# Changing a minibinder for a maternal effect embryo arrest protein

The target is a maternal effect embryo arrest protein from Mesangiospermae.

Target sequence: MEALLSQFTFLSDQSLHDKSFDPSTIEDLMKLFEIESYKAWAAAELEQEREVEEAEDAMQEAEEHLNSAMESAMDEFRRFEEELERISRDEVESLVQTAEKARNMGNLMEKKASIASKKYIEAALNSATASMKSAWKGISSGKVHPS

Starting binder: MLRRARRFLRRDDPNPPEVFRDWPAARREAVDILARGGPAGQLAALAAALSVMAKILRLLAERSRNPERRRLGRELAGFLDRRARRFERAAREA

Backbone model:
């Protein structure tokens, strides 16, 4: 592109100095500029399509990571529930209800995260993971790793 | 599951900007004047060609995600616009 523009400006400057220039050569340079511009535009369109596809893939991967993190959180609640049942039977019913509420919240957060755009999903997943991590910090020894 | 549906929706082939659509016609007009015009007409046709090229360079620069390419494209477009104004002045004096 730059070389083509340099040649065009060089030849067009001849018309300012000696009033003699070759219209056929100028036409050829204009046609080459047209071709190179279409190529550059097409390359930008392909780059945009690839970036959208990469964003869609990243959103799908983030959704899968959220689902995996929520499943891990539910497994930790289940194991915690089982351990408490062995320690004290008098309070097990209340703890089971608490764990079930946490499981339902995790499922709801997963649903909300699954339909958003790239920026939307990233923000929702970070928020949902942080919320679940905070809730789990109060119940279990932080064995859930978000990512 | 949404991957294929979104890919289908983004296959909407955007039309080129009006400048790209009108490019061959603008080129043919300038070449006709270059071939058969007097000195003033020929200088005006070169000025018009430089202005169209500058507009296209700005459109291409705006599509680039590379900041250096965007800056370079805008600088080249500015250079061509300044040259176009020089040819316009020369055309009025001829």

All structures and binding changes here come from a model's predictions for each variant, not from measurement.

1. Q: What happens when the binder takes R3L in helix 1 and L60F in helix 3?

A: Predicted affinity decreases, so the start remains the running best. Binder Arg3 has no stable contact, while Leu60 rests against target Ser37, Ala40 and Trp41. A phenyl ring may be too bulky there, but the model cannot place this variant reliably.

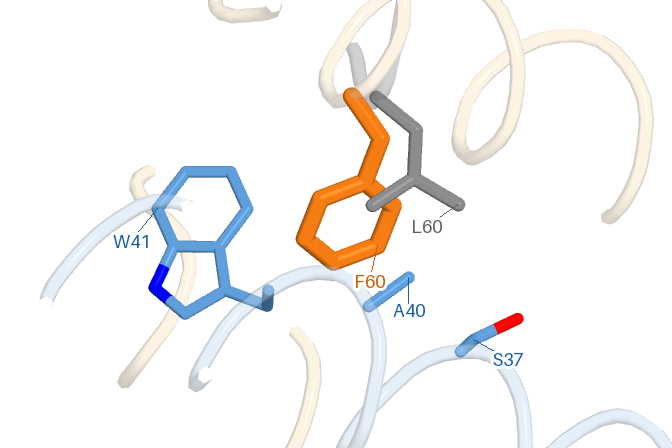
L60F overlaid on the earlier pose near Ser37, Ala40 and Trp41, with the old side chain gray, the new one orange and target residues blue. These views use one predicted model apiece and draw its polar contacts as dashes; the text counts only contacts that most of the models share.

2. Q: How do L46T and R63I, both in helix 3, fare?

A: The variant ranks lower, and its pose is uncertain. Binder Leu46 touches target Ser12, and Arg63 lies along target Trp41 and Ala44, salt-bridging to Glu45 and hydrogen-bonding to Gln48. Threonine has less reach than leucine, and isoleucine cannot form those polar links.

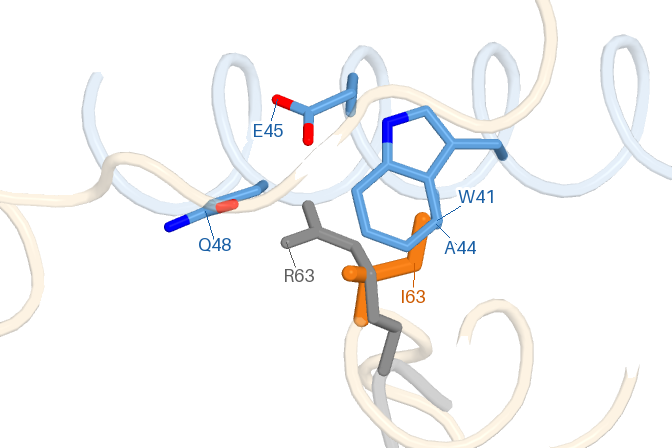
R63I overlaid on the earlier pose near target Trp41, Ala44, Glu45 and Gln48.

3. Q: What follows from R7N in helix 1 with F87L in helix 4?

A: The pair is predicted to weaken binding. Binder Arg7 has no lasting contact, whereas Phe87 covers target Ser12 and Leu16. Losing the ring may matter, though no dependable pose confirms this.

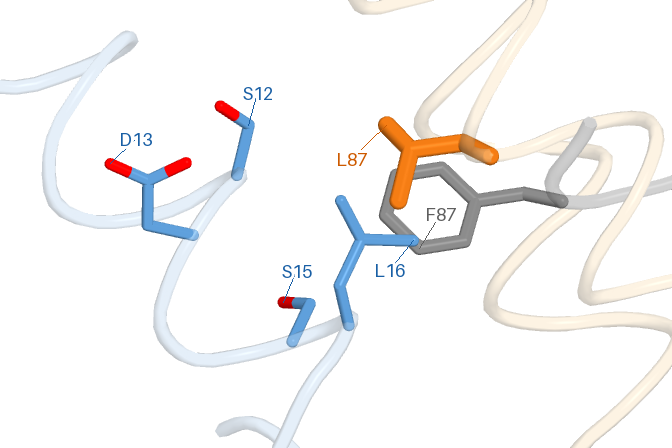
F87L beside target Ser12, Asp13, Ser15 and Leu16.

4. Q: What if R63I is paired with R86H in helix 4?

A: The predicted effect is negative, with no clear binding arrangement. Binder Arg86 only grazes target Leu16, so suspicion falls on losing Arg63's long, charged side chain, although that change is not tested alone.

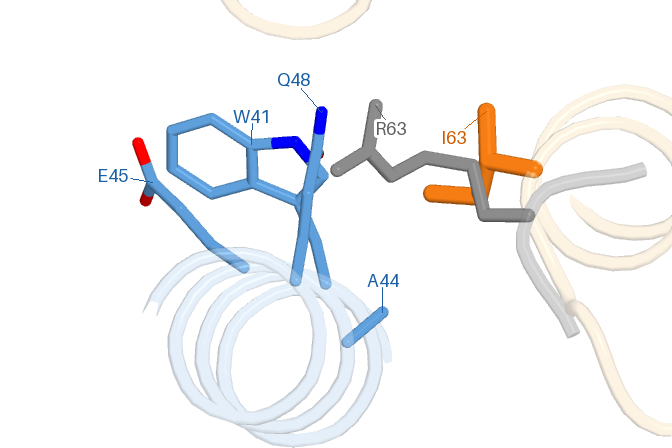
R63I beside target Trp41, Ala44, Glu45 and Gln48.

5. Q: How does the binder respond to P24Y in helix 2 and F87W?

A: It underperforms in silico and cannot be positioned with confidence. Binder Pro24 just brushes target Glu34, whose charge tyrosine cannot balance. Tryptophan keeps position 87 aromatic but may fit target Ser12 and Leu16 less well.

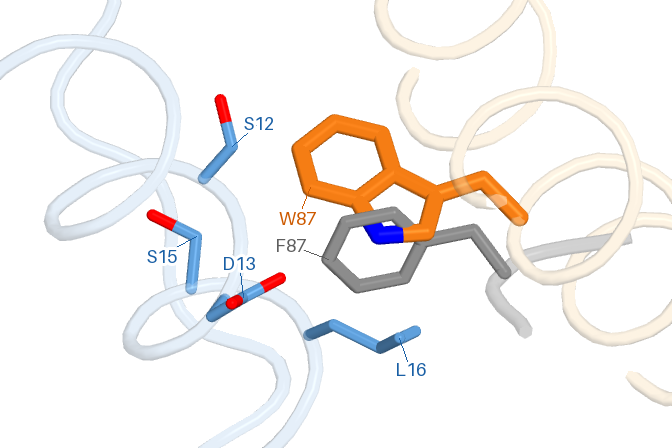
F87W beside target Ser12, Asp13, Ser15 and Leu16.

6. Q: What does R27N in helix 2 do alongside F87L?

A: Predicted affinity falls, and the pose is unresolved. Binder Arg27 lies against target Met30 and Lys31 and forms a salt bridge with Glu34. Asparagine would ease repulsion from Lys31 but give up reach and charge pairing. F87L could also be responsible.

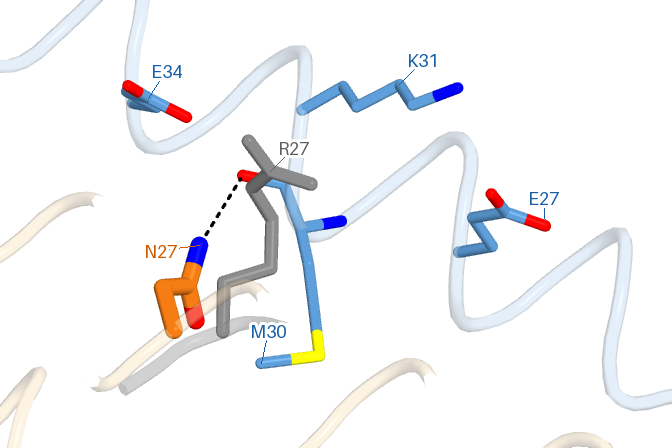
R27N beside target Glu27, Met30, Lys31 and Glu34.

7. Q: What comes of P24R and A35R, both in helix 2?

A: Predicted affinity increases greatly, and both changes enter the running best. Binder Arg24 forms a salt bridge with target Glu34, while binder Arg27 loses its own bridge there. Where binder Ala35 hardly reached target Pro23, Arg35 leans on it, hydrogen-bonds to Ser24 and pairs with Glu27. Long, positive side chains seem to suit this acidic stretch, though their separate shares are unknown.

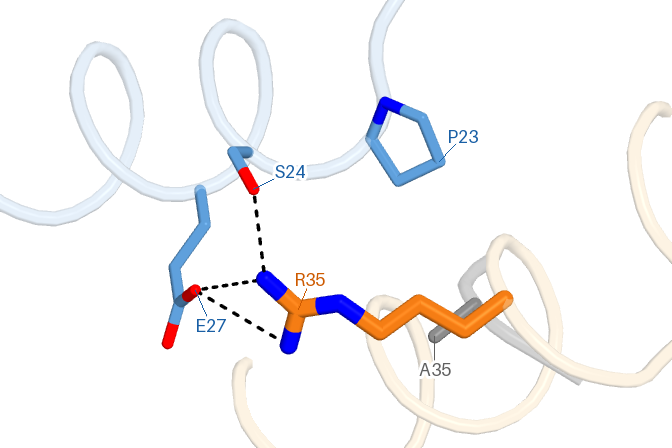
A35R beside target Pro23, Ser24 and Glu27.

8. Q: How does R24Y with L46Q compare with the running best?

A: It ranks far lower and has no trustworthy pose. Tyrosine cannot keep binder Arg24's salt bridge to target Glu34, and glutamine puts a polar amide where binder Leu46 meets target Ser12. Either could be costly.

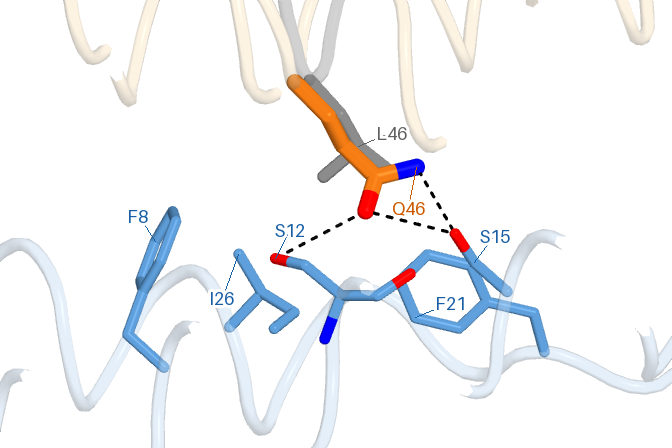
L46Q beside target Phe8, Ser12, Ser15, Phe21 and Ile26.

9. Q: What is the effect of W23I in helix 2 and R65N in a loop?

A: They are predicted to weaken binding sharply, and placement becomes uncertain. Binder Trp23 spreads across target Met30, Phe33 and Glu34, a surface that may need a flat ring. Asparagine may also be too short to keep binder Arg65's contact with target Glu51.

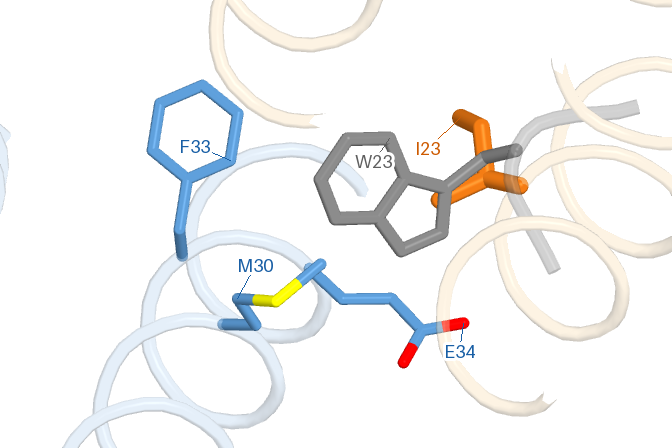
W23I beside target Met30, Phe33 and Glu34.

10. Q: What happens with L57V in helix 3 plus F87L?

A: The predicted effect is strongly negative. Binder Leu57 reaches target Met1 and Phe33, but the shorter valine holds no stable contact. Binder Leu87 still touches target Ser12 and Leu16. The pose shifts, and binder Arg35 leaves target Pro23 and Ser24, so the cost may extend beyond the changed sites.

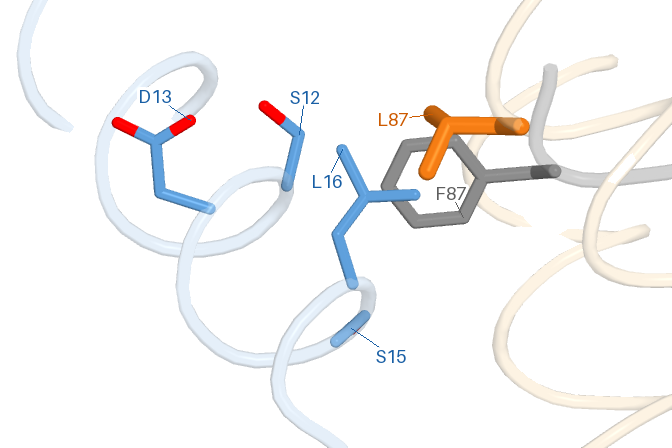
F87L beside target Ser12, Asp13, Ser15 and Leu16.

11. Q: Where do L34F in helix 2 and R63E leave the design?

A: It underperforms badly in silico, without a reliable pose. Binder Leu34 nestles among target Phe21, Pro23 and Ile26, where phenylalanine may fit poorly. Glutamate at binder position 63 would turn attraction to target Glu45 into repulsion.

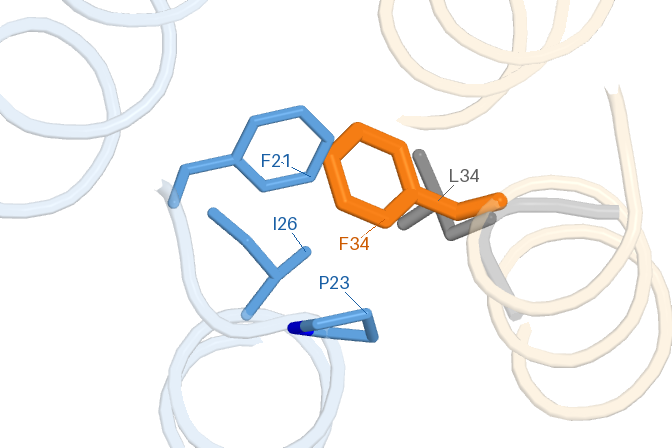
L34F overlaid on the earlier pose near target Phe21, Pro23 and Ile26.

12. Q: How do P16R and W23Y, both in helix 2, perform?

A: They are predicted to strengthen binding, and both join the running best. Binder Pro16 touched target Trp41; Arg16 adds contact with Tyr38 and a salt bridge to Glu45. Binder Tyr23 still covers target Met30, Phe33 and Glu34, and gains a hydrogen bond to the Met30 backbone. As the pose shifts, binder Val19, Phe20 and Leu59 gather around target Trp41, while Arg63 loses its salt bridge. Both the new bonds and the repacking could contribute.

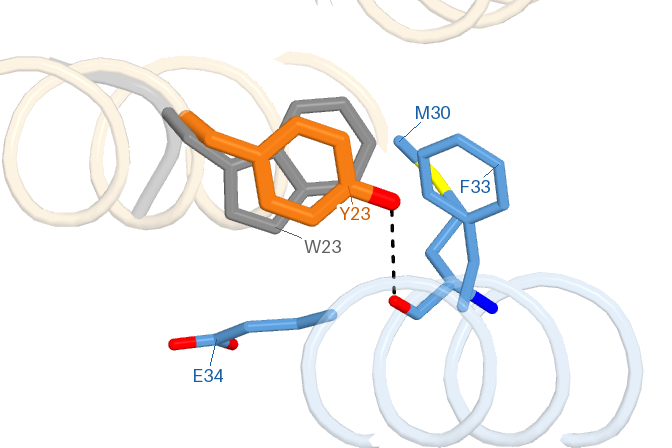
W23Y beside target Met30, Phe33 and Glu34.

13. Q: What results from R83Q and F87Y in helix 4?

A: Predicted affinity decreases steeply. Binder Arg83 lies on target Thr9 and pairs with Asp13, whereas neutral Gln83 scarcely reaches Thr9. Binder Tyr87 hydrogen-bonds to target Asp13 but no longer covers Leu16, and the pose moves. The new bond apparently cannot repay the lost charge pairing and packing.

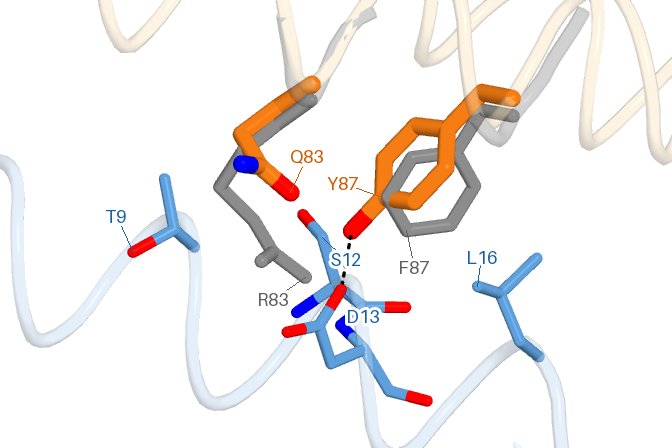
F87Y and R83Q near target Thr9, Ser12, Asp13 and Leu16, with the old binder overlaid on the new pose.

14. Q: What about F20M and R27D in helix 2?

A: The variant ranks much lower, and the model settles on no firm pose. Binder Phe20 spans target Glu34, Ser37, Tyr38 and Trp41, and methionine lacks its ring. Binder Arg27 now pairs with target Glu27, which aspartate would probably repel, even if it suits nearby Lys31.

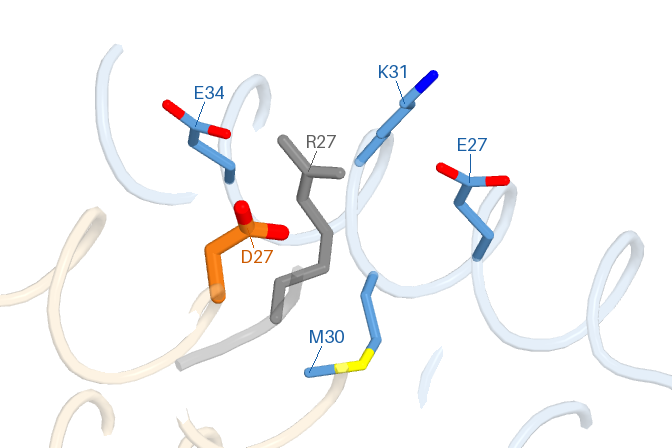
R27D overlaid on the earlier pose near target Glu27, Met30, Lys31 and Glu34.

15. Q: How does the design take L34T with M53E in helix 3?

A: The predicted effect is large and negative, with placement in doubt. Threonine offers target Phe21, Pro23 and Ile26 less nonpolar surface than binder Leu34 does. Binder Met53 sits against target Phe8 and Phe33, where burying a charge is probably expensive.

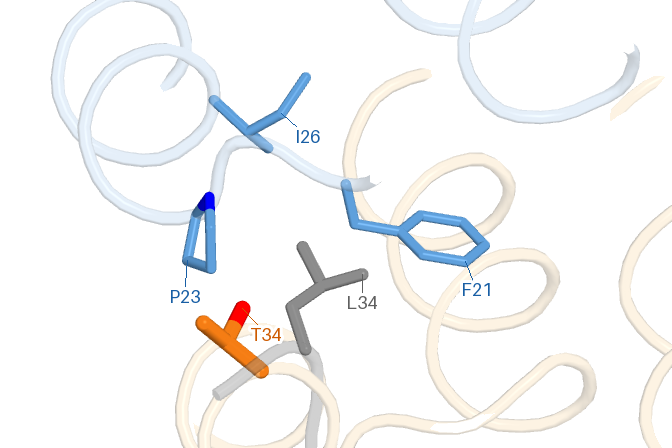
L34T overlaid on the earlier pose near target Phe21, Pro23 and Ile26.

16. Q: What do L50H and L60I in helix 3 bring?

A: The variant outperforms the running best in silico and replaces it. Binder His50 still touches target Phe8, and Ile60 still meets target Ser37, Ala40 and Trp41, so local contacts do not explain the gain. A shift in pose may help: binder Arg63 gains a backbone hydrogen bond with target Gln48, and binder Arg83 bonds to the backbone of target Thr9.

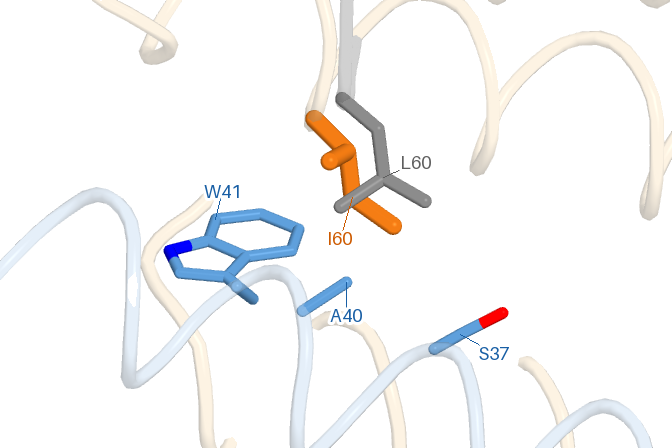
L60I beside target Ser37, Ala40 and Trp41.

17. Q: What follows from H50R and I56L in helix 3?

A: The variant ranks lower. Binder Arg50 stays on target Phe8 and adds contact with Thr9, a hydrogen bond to Ser12 and a salt bridge to Asp13. Binder Leu56 extends from target Phe33 to Ser37 and Trp41. However, binder Ala49 leaves target Phe8 and Arg83 loses its bond to the Thr9 backbone, so the new contacts may displace useful ones.

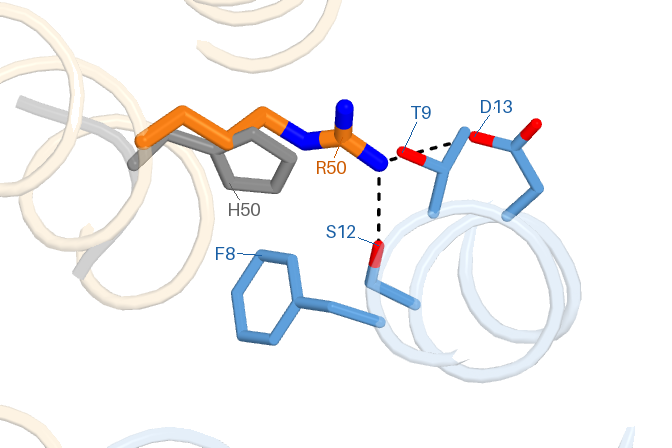
H50R beside target Phe8, Thr9, Ser12 and Asp13.

18. Q: How do R16Q and F20V in helix 2 fare?

A: Predicted affinity is about unchanged, and the running best stays. Binder Gln16 keeps only target Trp41, losing Tyr38, Ala42 and the Glu45 salt bridge. Binder Val20 keeps only target Tyr38. The contacts do not explain this tolerance, which suggests that these lost interactions are dispensable.

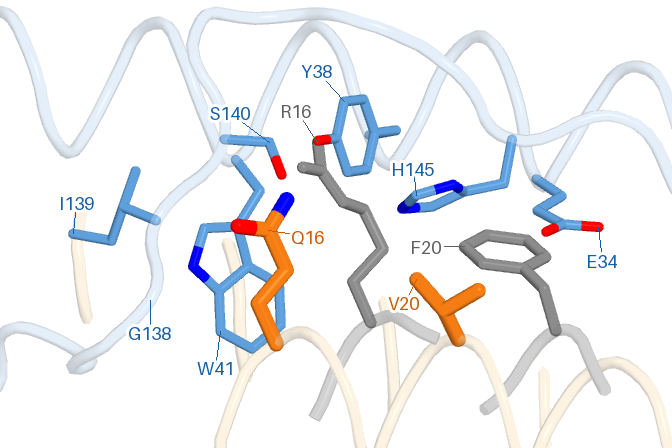
R16Q and F20V, with target residues including Glu34, Tyr38 and Trp41.

The overall best is variant 16, carrying P16R, W23Y, P24R, A35R, L50H and L60I. It ranks far higher than the start, and its predicted interface is confident.

Final binder: MLRRARRFLRRDDPNRPEVFRDYRAARREAVDILRRGGPAGQLAALAAAHSVMAKILRLIAERSRNPERRRLGRELAGFLDRRARRFERAAREA

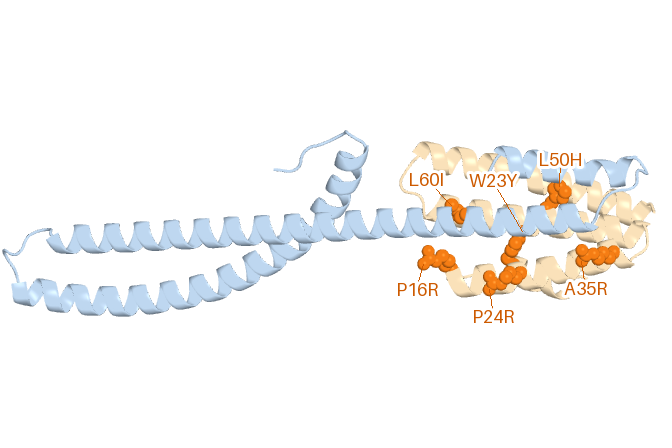
The final complex, with the target pale blue, the binder pale orange and side chains that differ from the start as orange spheres.

What does this target want? Because changes come in pairs, preferences at single positions remain inferences. The predictions favor a largely nonpolar center: binder Leu34 against target Phe21, Pro23 and Ile26; Met53, Ile56 and Leu57 around target Phe33; and Ile60 beside target Trp41. They also favor binder Leu46 near target Ser12, histidine at 50 against target Phe8, tyrosine at 23 over target Met30, and phenylalanine at 87 over target Leu16.

Around that center, they favor arginines facing the target's acids: binder 24 toward Glu34, 27 and 35 toward Glu27, 65 toward Glu51, and 83 toward Asp13. Binder Arg63 is also worth keeping beside target Trp41 and Gln48, while positions 16 and 20 appear more forgiving.

The predictions argue against acids at binder 27, 53 or 63, shortening Leu57, replacing Leu34 or Phe87, and adding a ring at 60. They also caution that extra contacts do not guarantee a higher rank.